Reshaping a nanobody against a Microbacteriaceae DNA-binding protein

A tryptophan sits in a helix of the target, a DNA-binding protein from Microbacteriaceae, within a site that also takes in strands and a proline-containing loop. The binder is a nanobody that meets this site with its CDR2 and CDR3 loops. All structures and binding changes here are computed, and none is measured in the lab.

Target sequence: MTTAILDAVQVSPFLTEAQAASRLGVVPKTLRNWRSARTGPPALRLGRSVRYHIEGLDGWALEQTAA

Starting nanobody: EVQLLESGGGLVQAGDSLRLSCAASGRPISRYNTGWFRQAPGKEREFVAAIDRYVSLTYYADSVKGRFTISRDNAKNTVYLQMNSLKPEDTAIYYCAAARGGLYLGDVSESDFDYWGQGTQVTVSS

The predicted pose of the binder on its target:
Amino acid sequence: MTTAILDAVQVSPFLTEAQAASRLGVVPKTLRNWRSARTGPPALRLGRSVRYHIEGLDGWALEQTAA
Amino acid sequence: EVQLLESGGGLVQAGDSLRLSCAASGRPISRYNTGWFRQAPGKEREFVAAIDRYVSLTYYADSVKGRFTISRDNAKNTVYLQMNSLKPEDTAIYYCAAARGGLYLGDVSESDFDYWGQGTQVTVSS
């Protein structure tokens, strides 16, 4: 196996709901509740799934700690 | 707080292009999720396009996908809507809007937006 194969499996900057929840230290239901309340980190539909761009997630999180 | 002023509307023919501008003042546009809505005569205001403040992710109504492009220039404190391949059904007053709160780009609603411009008329003749 070469370095090129490892690069091919590199992770997308778009996290699943579970990955985003893990990154923030919350459960996925928290993210769903925030979307329902029209608050929380920026989210988008990708196909039938909800995704979170990692930089948008982190940017939102930093604003919460600055409050 | 932030004030929004749209410009660039006008009368064009089907197939033409037009670029709308939304100049922000009072606060940097970079602090807001921003978007465009439109209202045709006798209809409710509908979502057109949005761009998030963190990473410039964009979302479009199905009716304009592939024809319209939203963009933001933080140095000019302005948001743009490039409208290509215009159709008579695109005739409407176009509003720029800004949101302080979170934005789910698969479910954008006018209630998500706190600040609104006065609108600019776009008329597309056949």

Numbering runs sequentially along each chain rather than by an antibody scheme. Mutations are always in the binder, and each trial is made on and compared with the baseline, the best design so far.

1. The binder's Leu57, in CDR2, rests against the target's Phe14, Leu44 and His53. Where does L57E belong in the predictions: stronger binder, weaker binder, or no change? Result: Weaker binder, as predicted. The variant has no reliable pose, but burying a charged carboxylate against this largely greasy patch is probably costly.

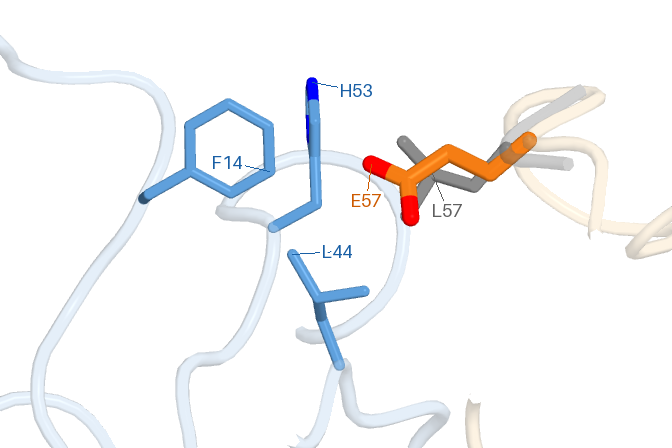
L57E beside the target's Phe14, Leu44 and His53, with the old side chain gray, the new one orange and target residues blue. In every panel, a dashed line is a polar contact in that particular model; the description keeps to bonds found in a majority of the models.

2. The binder's Asp52, also in CDR2, only grazes the target's Pro42. Might the D52R variant be expected to bind more poorly? Result: Yes, poorer binding is expected. Its placement is uncertain, and so is the cause, though a long, positive arginine may not fit where a short acid sat.

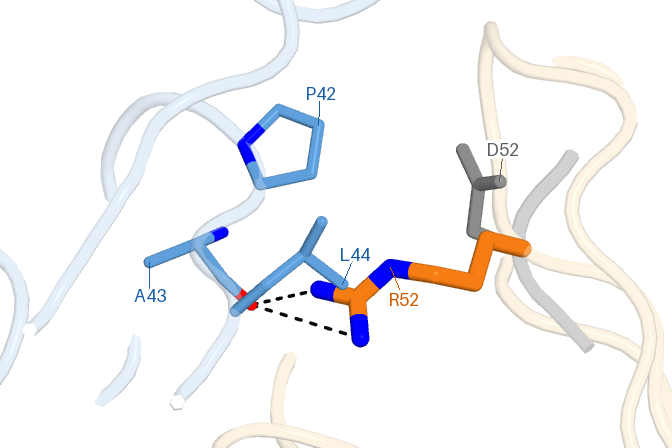
D52R near the target's Pro42, Ala43 and Leu44.

3. The binder's Tyr54 lies on the target's Pro42, Gly56, Gly59, Trp60 and Glu63, and hydrogen-bonds to that glutamate. Is any binding benefit predicted from Y54N? Result: None; it is a predicted liability. No dependable pose emerges. Glycines leave a flat stretch of helix that a ring can cover, and asparagine is probably too small and polar to do so.

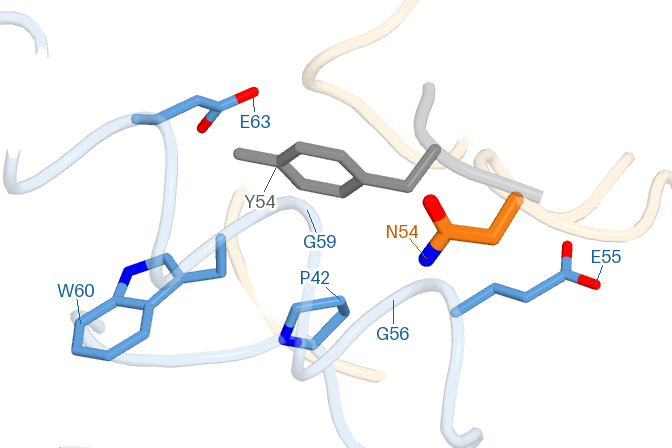
Y54N with the target's Pro42, Glu55, Gly56, Gly59, Trp60 and Glu63.

4. In CDR3, the binder's Asp112 leans on the target's Arg38 and forms a salt bridge with it. Should D112I be modelled as stronger, weaker or unchanged? Result: About unchanged in predicted binding, so the baseline keeps aspartate. Isoleucine cannot form the bridge, which may therefore be dispensable here, although the variant's pose is too uncertain to tell.

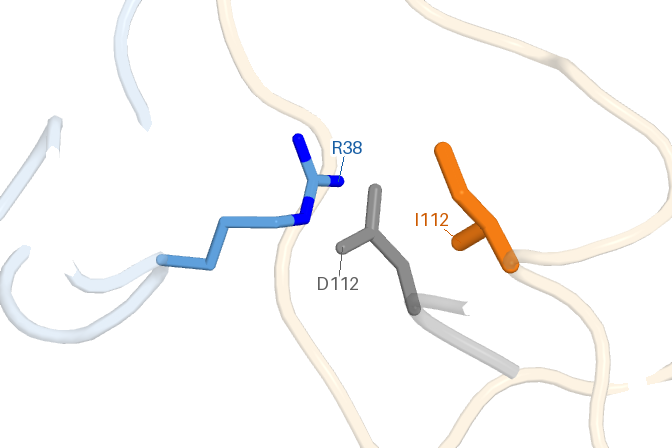
D112I beside the target's Arg38.

5. The binder's Gly102, in CDR3, brushes the target's Arg38, Thr39 and Gly40. Would G102A be expected to weaken binding? Result: No; it is predicted to bind better and joins the baseline. Ala102 packs against Arg38 and Thr39 and makes a backbone-to-backbone hydrogen bond with Arg38. The methyl group probably adds contact while restraining a flexible loop.

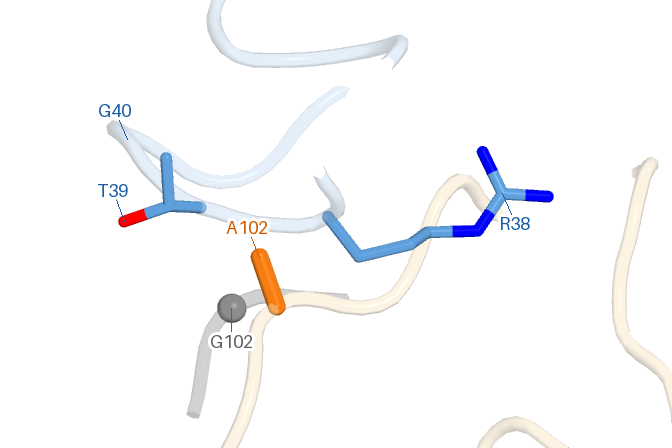
G102A with the target's Arg38, Thr39 and Gly40.

6. The binder's Tyr104 nestles among the target's Arg35, Ala43, Leu44, Arg45 and Val50. Its neighbour Leu105 touches the target's Leu44 and pairs backbones with Ala43 and Arg45. Is any benefit computed for Y104N together with L105Q? Result: None; the pair is a large predicted liability, with no trustworthy pose. Polar amides probably pack poorly on this strand, but the two mutations' effects cannot be separated.

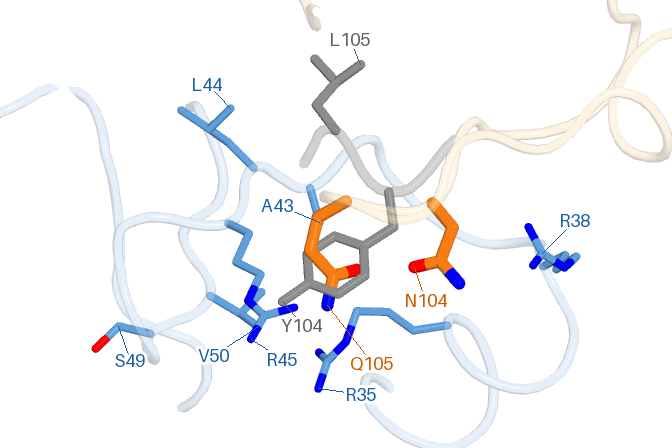
Y104N and L105Q with the target's Arg35, Arg38, Ala43, Leu44, Arg45, Ser49 and Val50.

7. The binder's Tyr54 now covers the target's Pro42, Gly59, Trp60 and Glu63, still with its hydrogen bond, while Ser109 in CDR3 makes no lasting contact. Is Y54W plus S109D predicted to be stronger, weaker or the same? Result: Much stronger in the prediction, and both mutations enter the baseline. Trp54 loses the hydrogen bond but extends to the target's Gly56, and Asp109 skims the target's Arg38. The binder's Ala102 trades its Arg38 hydrogen bond and Thr39 contact for the target's Pro41 and Pro42, while its Leu103 gains a backbone hydrogen bond with the target's Ala43. A broader ring and an acid near arginine could each help, so neither takes the credit alone.

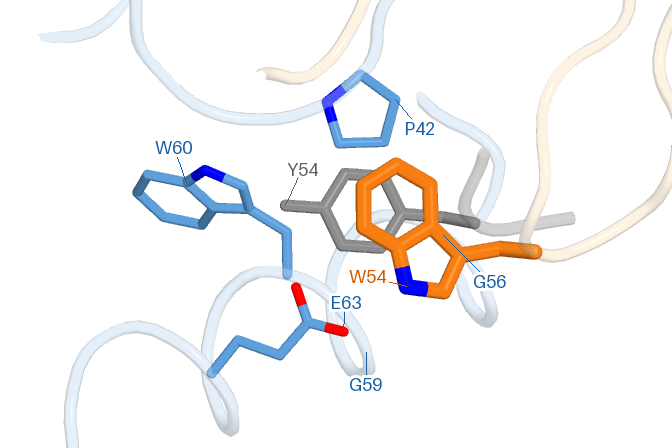
Y54W against the target's Pro42, Gly56, Gly59, Trp60 and Glu63.

8. The binder's Tyr104 still contacts the target's Arg35, Ala43, Leu44, Arg45 and Val50. Might Y104I be expected to bind more poorly? Result: Yes, far poorer binding is expected. Ile104 reaches only the arginines. The binder's Ala102 slips from the prolines back to the target's Arg38 and Thr39, and Leu103 loses its backbone bond. A new salt bridge from the binder's Asp107 to the target's Arg45 does not compensate. Tyrosine's shape appears to hold CDR3 in place.

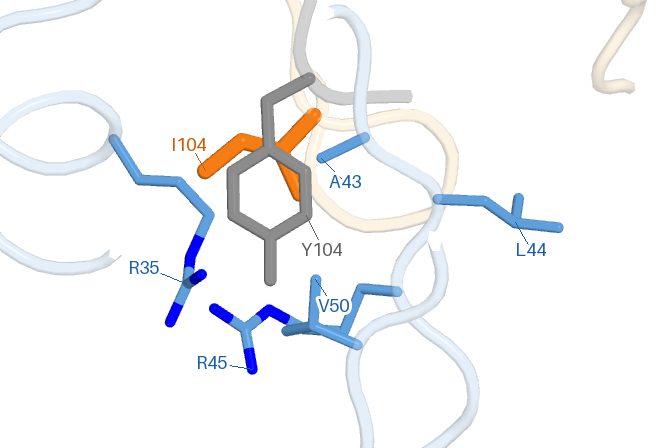
Y104I with the target's Arg35, Ala43, Leu44, Arg45 and Val50.

9. In this baseline, the binder's Leu57 touches the target's Phe14. Is there a predicted benefit from L57F? Result: None; it is a large predicted liability. Phe57 contacts the target's Leu44 instead, and the binder's Gly106 loses its backbone hydrogen bond to the target's Arg45. The ring may be the wrong shape for this space, disturbing CDR3 nearby.

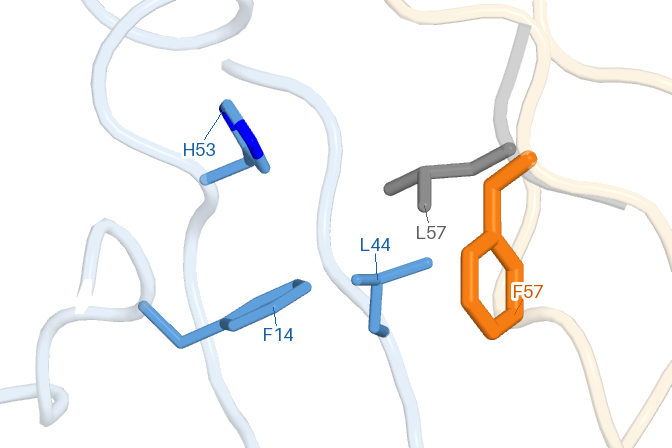
L57F with the target's Phe14, Leu44 and His53.

10. The binder's Asp112 retains its salt bridge to the target's Arg38. Which prediction fits D112K: stronger, weaker or no change? Result: Much weaker predicted binding, and no convincing pose. Since neutral isoleucine made little difference on an earlier baseline, repulsion between lysine and Arg38 is a likelier cause than the missing bridge alone.

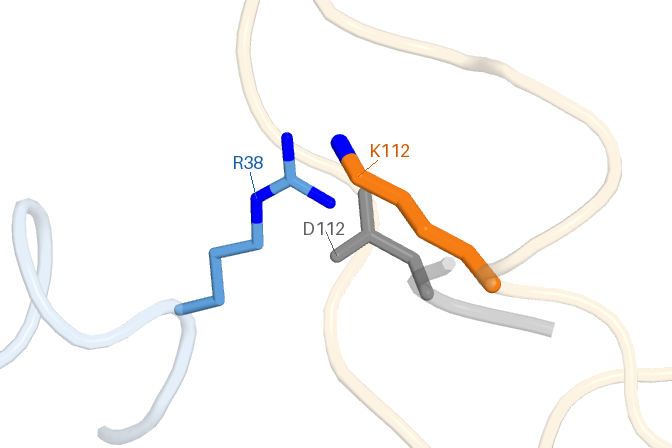
D112K beside the target's Arg38.

11. The binder's Arg53, in CDR2, forms a salt bridge with the target's Glu63. Is R53K expected to bind more poorly? Result: No; better binding is predicted, and the mutation joins the baseline. Lys53 keeps the same salt bridge, so the contacts do not explain the gain.

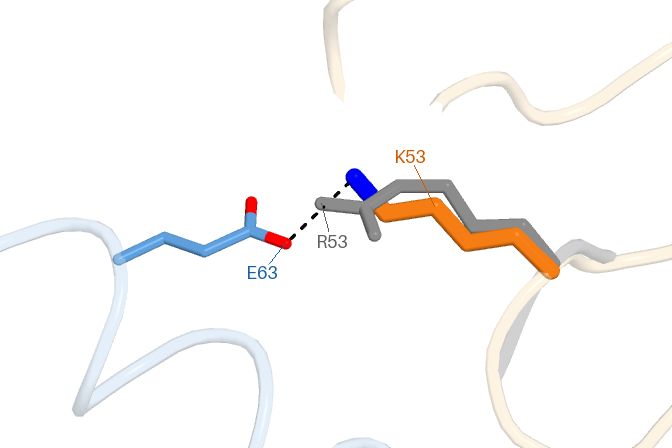
R53K beside the target's Glu63.

12. The binder's Tyr104 remains seated among the target's Arg35, Ala43, Leu44, Arg45 and Val50. Does Y104W bring any computed benefit? Result: None; predicted binding falls sharply. Trp104 touches the same residues, leaving the loss unexplained by contacts. The site may need tyrosine's particular size or its hydroxyl.

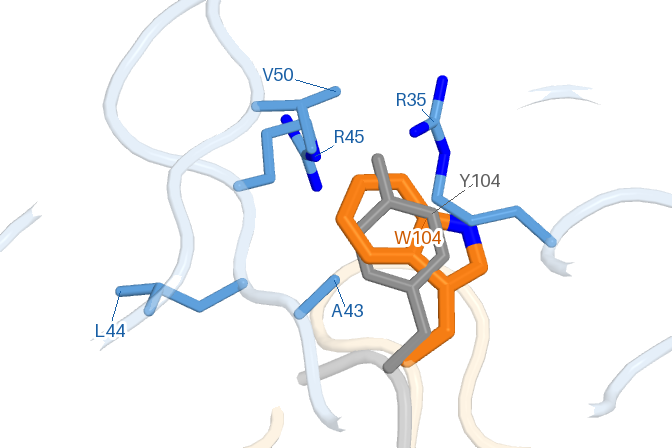
Y104W with the target's Arg35, Ala43, Leu44, Arg45 and Val50.

13. The binder's Val55, in CDR2, sits against the target's His53 and Glu55. Does V55P sort as a stronger, weaker or unchanged binder in the prediction? Result: Far weaker, as modelled, with no settled pose. Proline restricts the backbone and removes its amide hydrogen, which may distort the turn carrying the binder's Trp54.

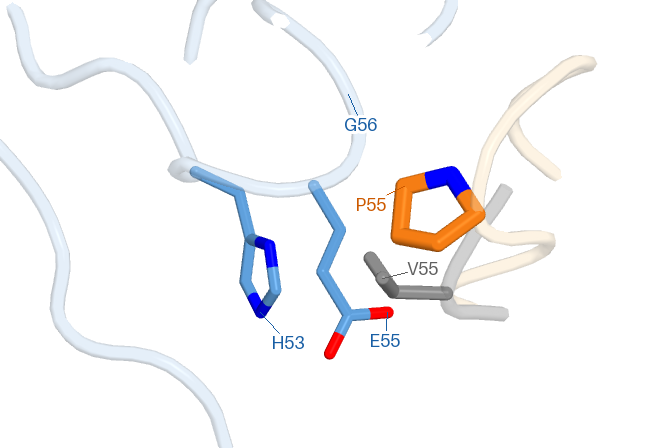
V55P with the target's His53, Glu55 and Gly56.

14. The binder's Val108, in CDR3, makes only glancing contact with the target's Arg38. Might V108L be expected to bind more poorly? Result: Yes, much poorer binding is expected, and the variant cannot be placed reliably. So faint a contact does not explain this; valine may instead support the loop's own fold.

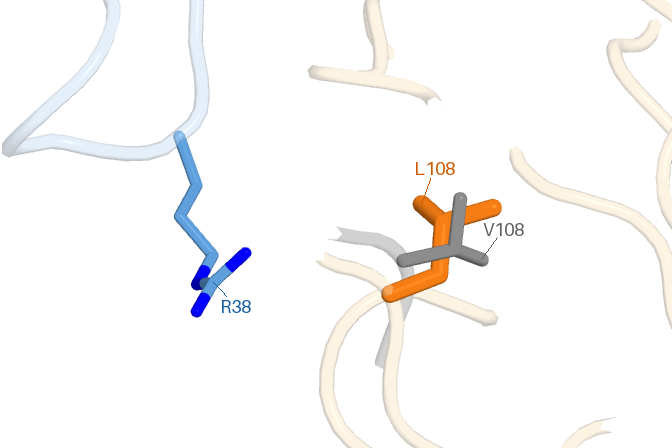
V108L near the target's Arg38.

15. The binder's Leu57 now lies against the target's Phe14 and His53. Is any benefit predicted from L57V? Result: None; it is a large predicted liability. Val57 gives up those residues and touches the target's Leu44. Taken with glutamate and phenylalanine, this suggests that the spot needs leucine's reach and shape as well as its greasiness.

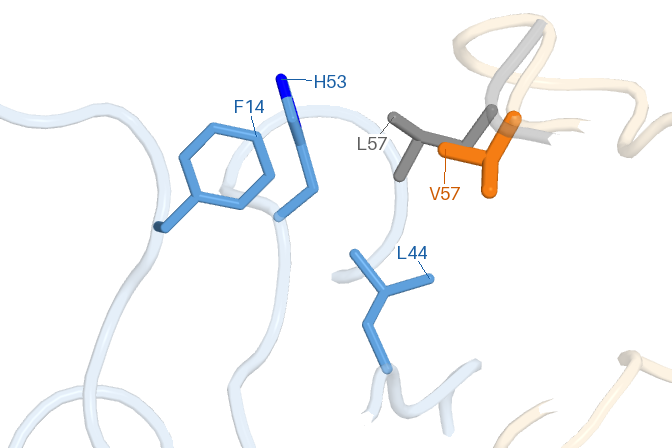
L57V with the target's Phe14, Leu44 and His53.

16. The binder's Tyr104 spans the target's Arg35, Ala43, Leu44, Arg45 and Val50. Is Y104T computed to be stronger, weaker or no different? Result: Much weaker in predicted binding. Thr104 keeps only Ala43. As with isoleucine, the binder's Ala102 retreats from the prolines to the target's Arg38 and Thr39, and Leu103 loses its backbone bond. Threonine seems too short to stand in for tyrosine.

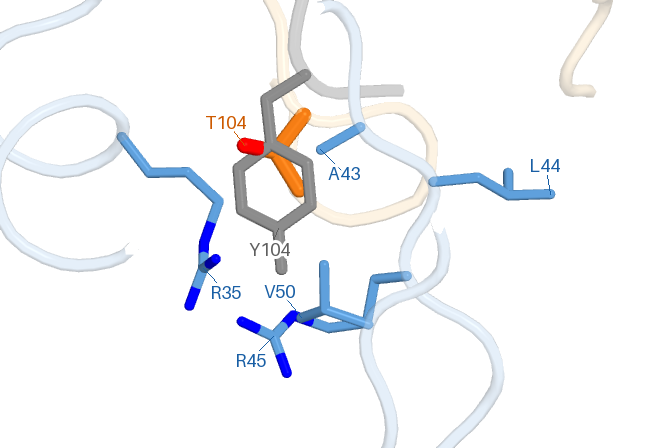
Y104T with the target's Arg35, Ala43, Leu44, Arg45 and Val50.

The best design carries R53K, Y54W, G102A and S109D. It is predicted to bind far better than the starting nanobody, with moderate confidence in the modelled interface.

Final nanobody: EVQLLESGGGLVQAGDSLRLSCAASGRPISRYNTGWFRQAPGKEREFVAAIDKWVSLTYYADSVKGRFTISRDNAKNTVYLQMNSLKPEDTAIYYCAAARGALYLGDVDESDFDYWGQGTQVTVSS

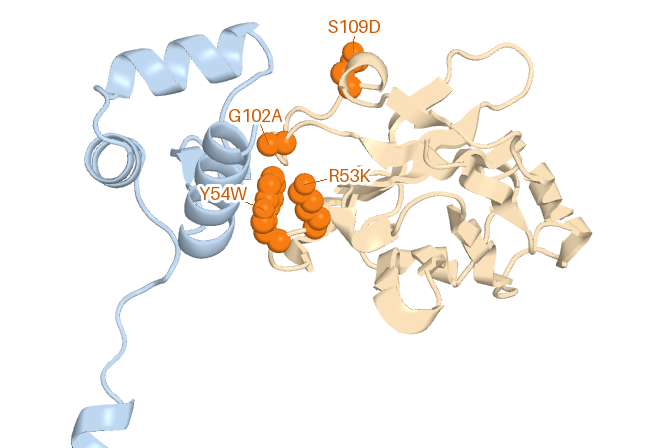
The final complex, with the target pale blue, the binder pale orange and side chains that differ from the start as orange spheres.

In CDR2, the predictions favor a broad aromatic at binder position 54, lying over the target's Pro42, Gly56, Gly59 and Trp60, with tryptophan's advantage seen only alongside Asp109. They favor lysine at 53 for the target's Glu63, valine at 55 against its His53 and Glu55, and leucine at 57 against its Phe14 and His53.

In CDR3, they favor alanine at 102 by the target's prolines and tyrosine at 104 between its Arg35 and the strands. The backbone of binder residues 103, 105 and 106 hydrogen-bonds to the target's Ala43 and Arg45. Acids suit the target's Arg38, which pairs with the binder's Asp107 and Asp112, though a neutral residue at 112 was tolerated earlier.

The predictions argue against arginine at binder position 52, lysine at 112, asparagine at 54 and proline at 55. They also discourage resizing Leu57, Tyr104 or Val108, where even chemically similar replacements fare much worse.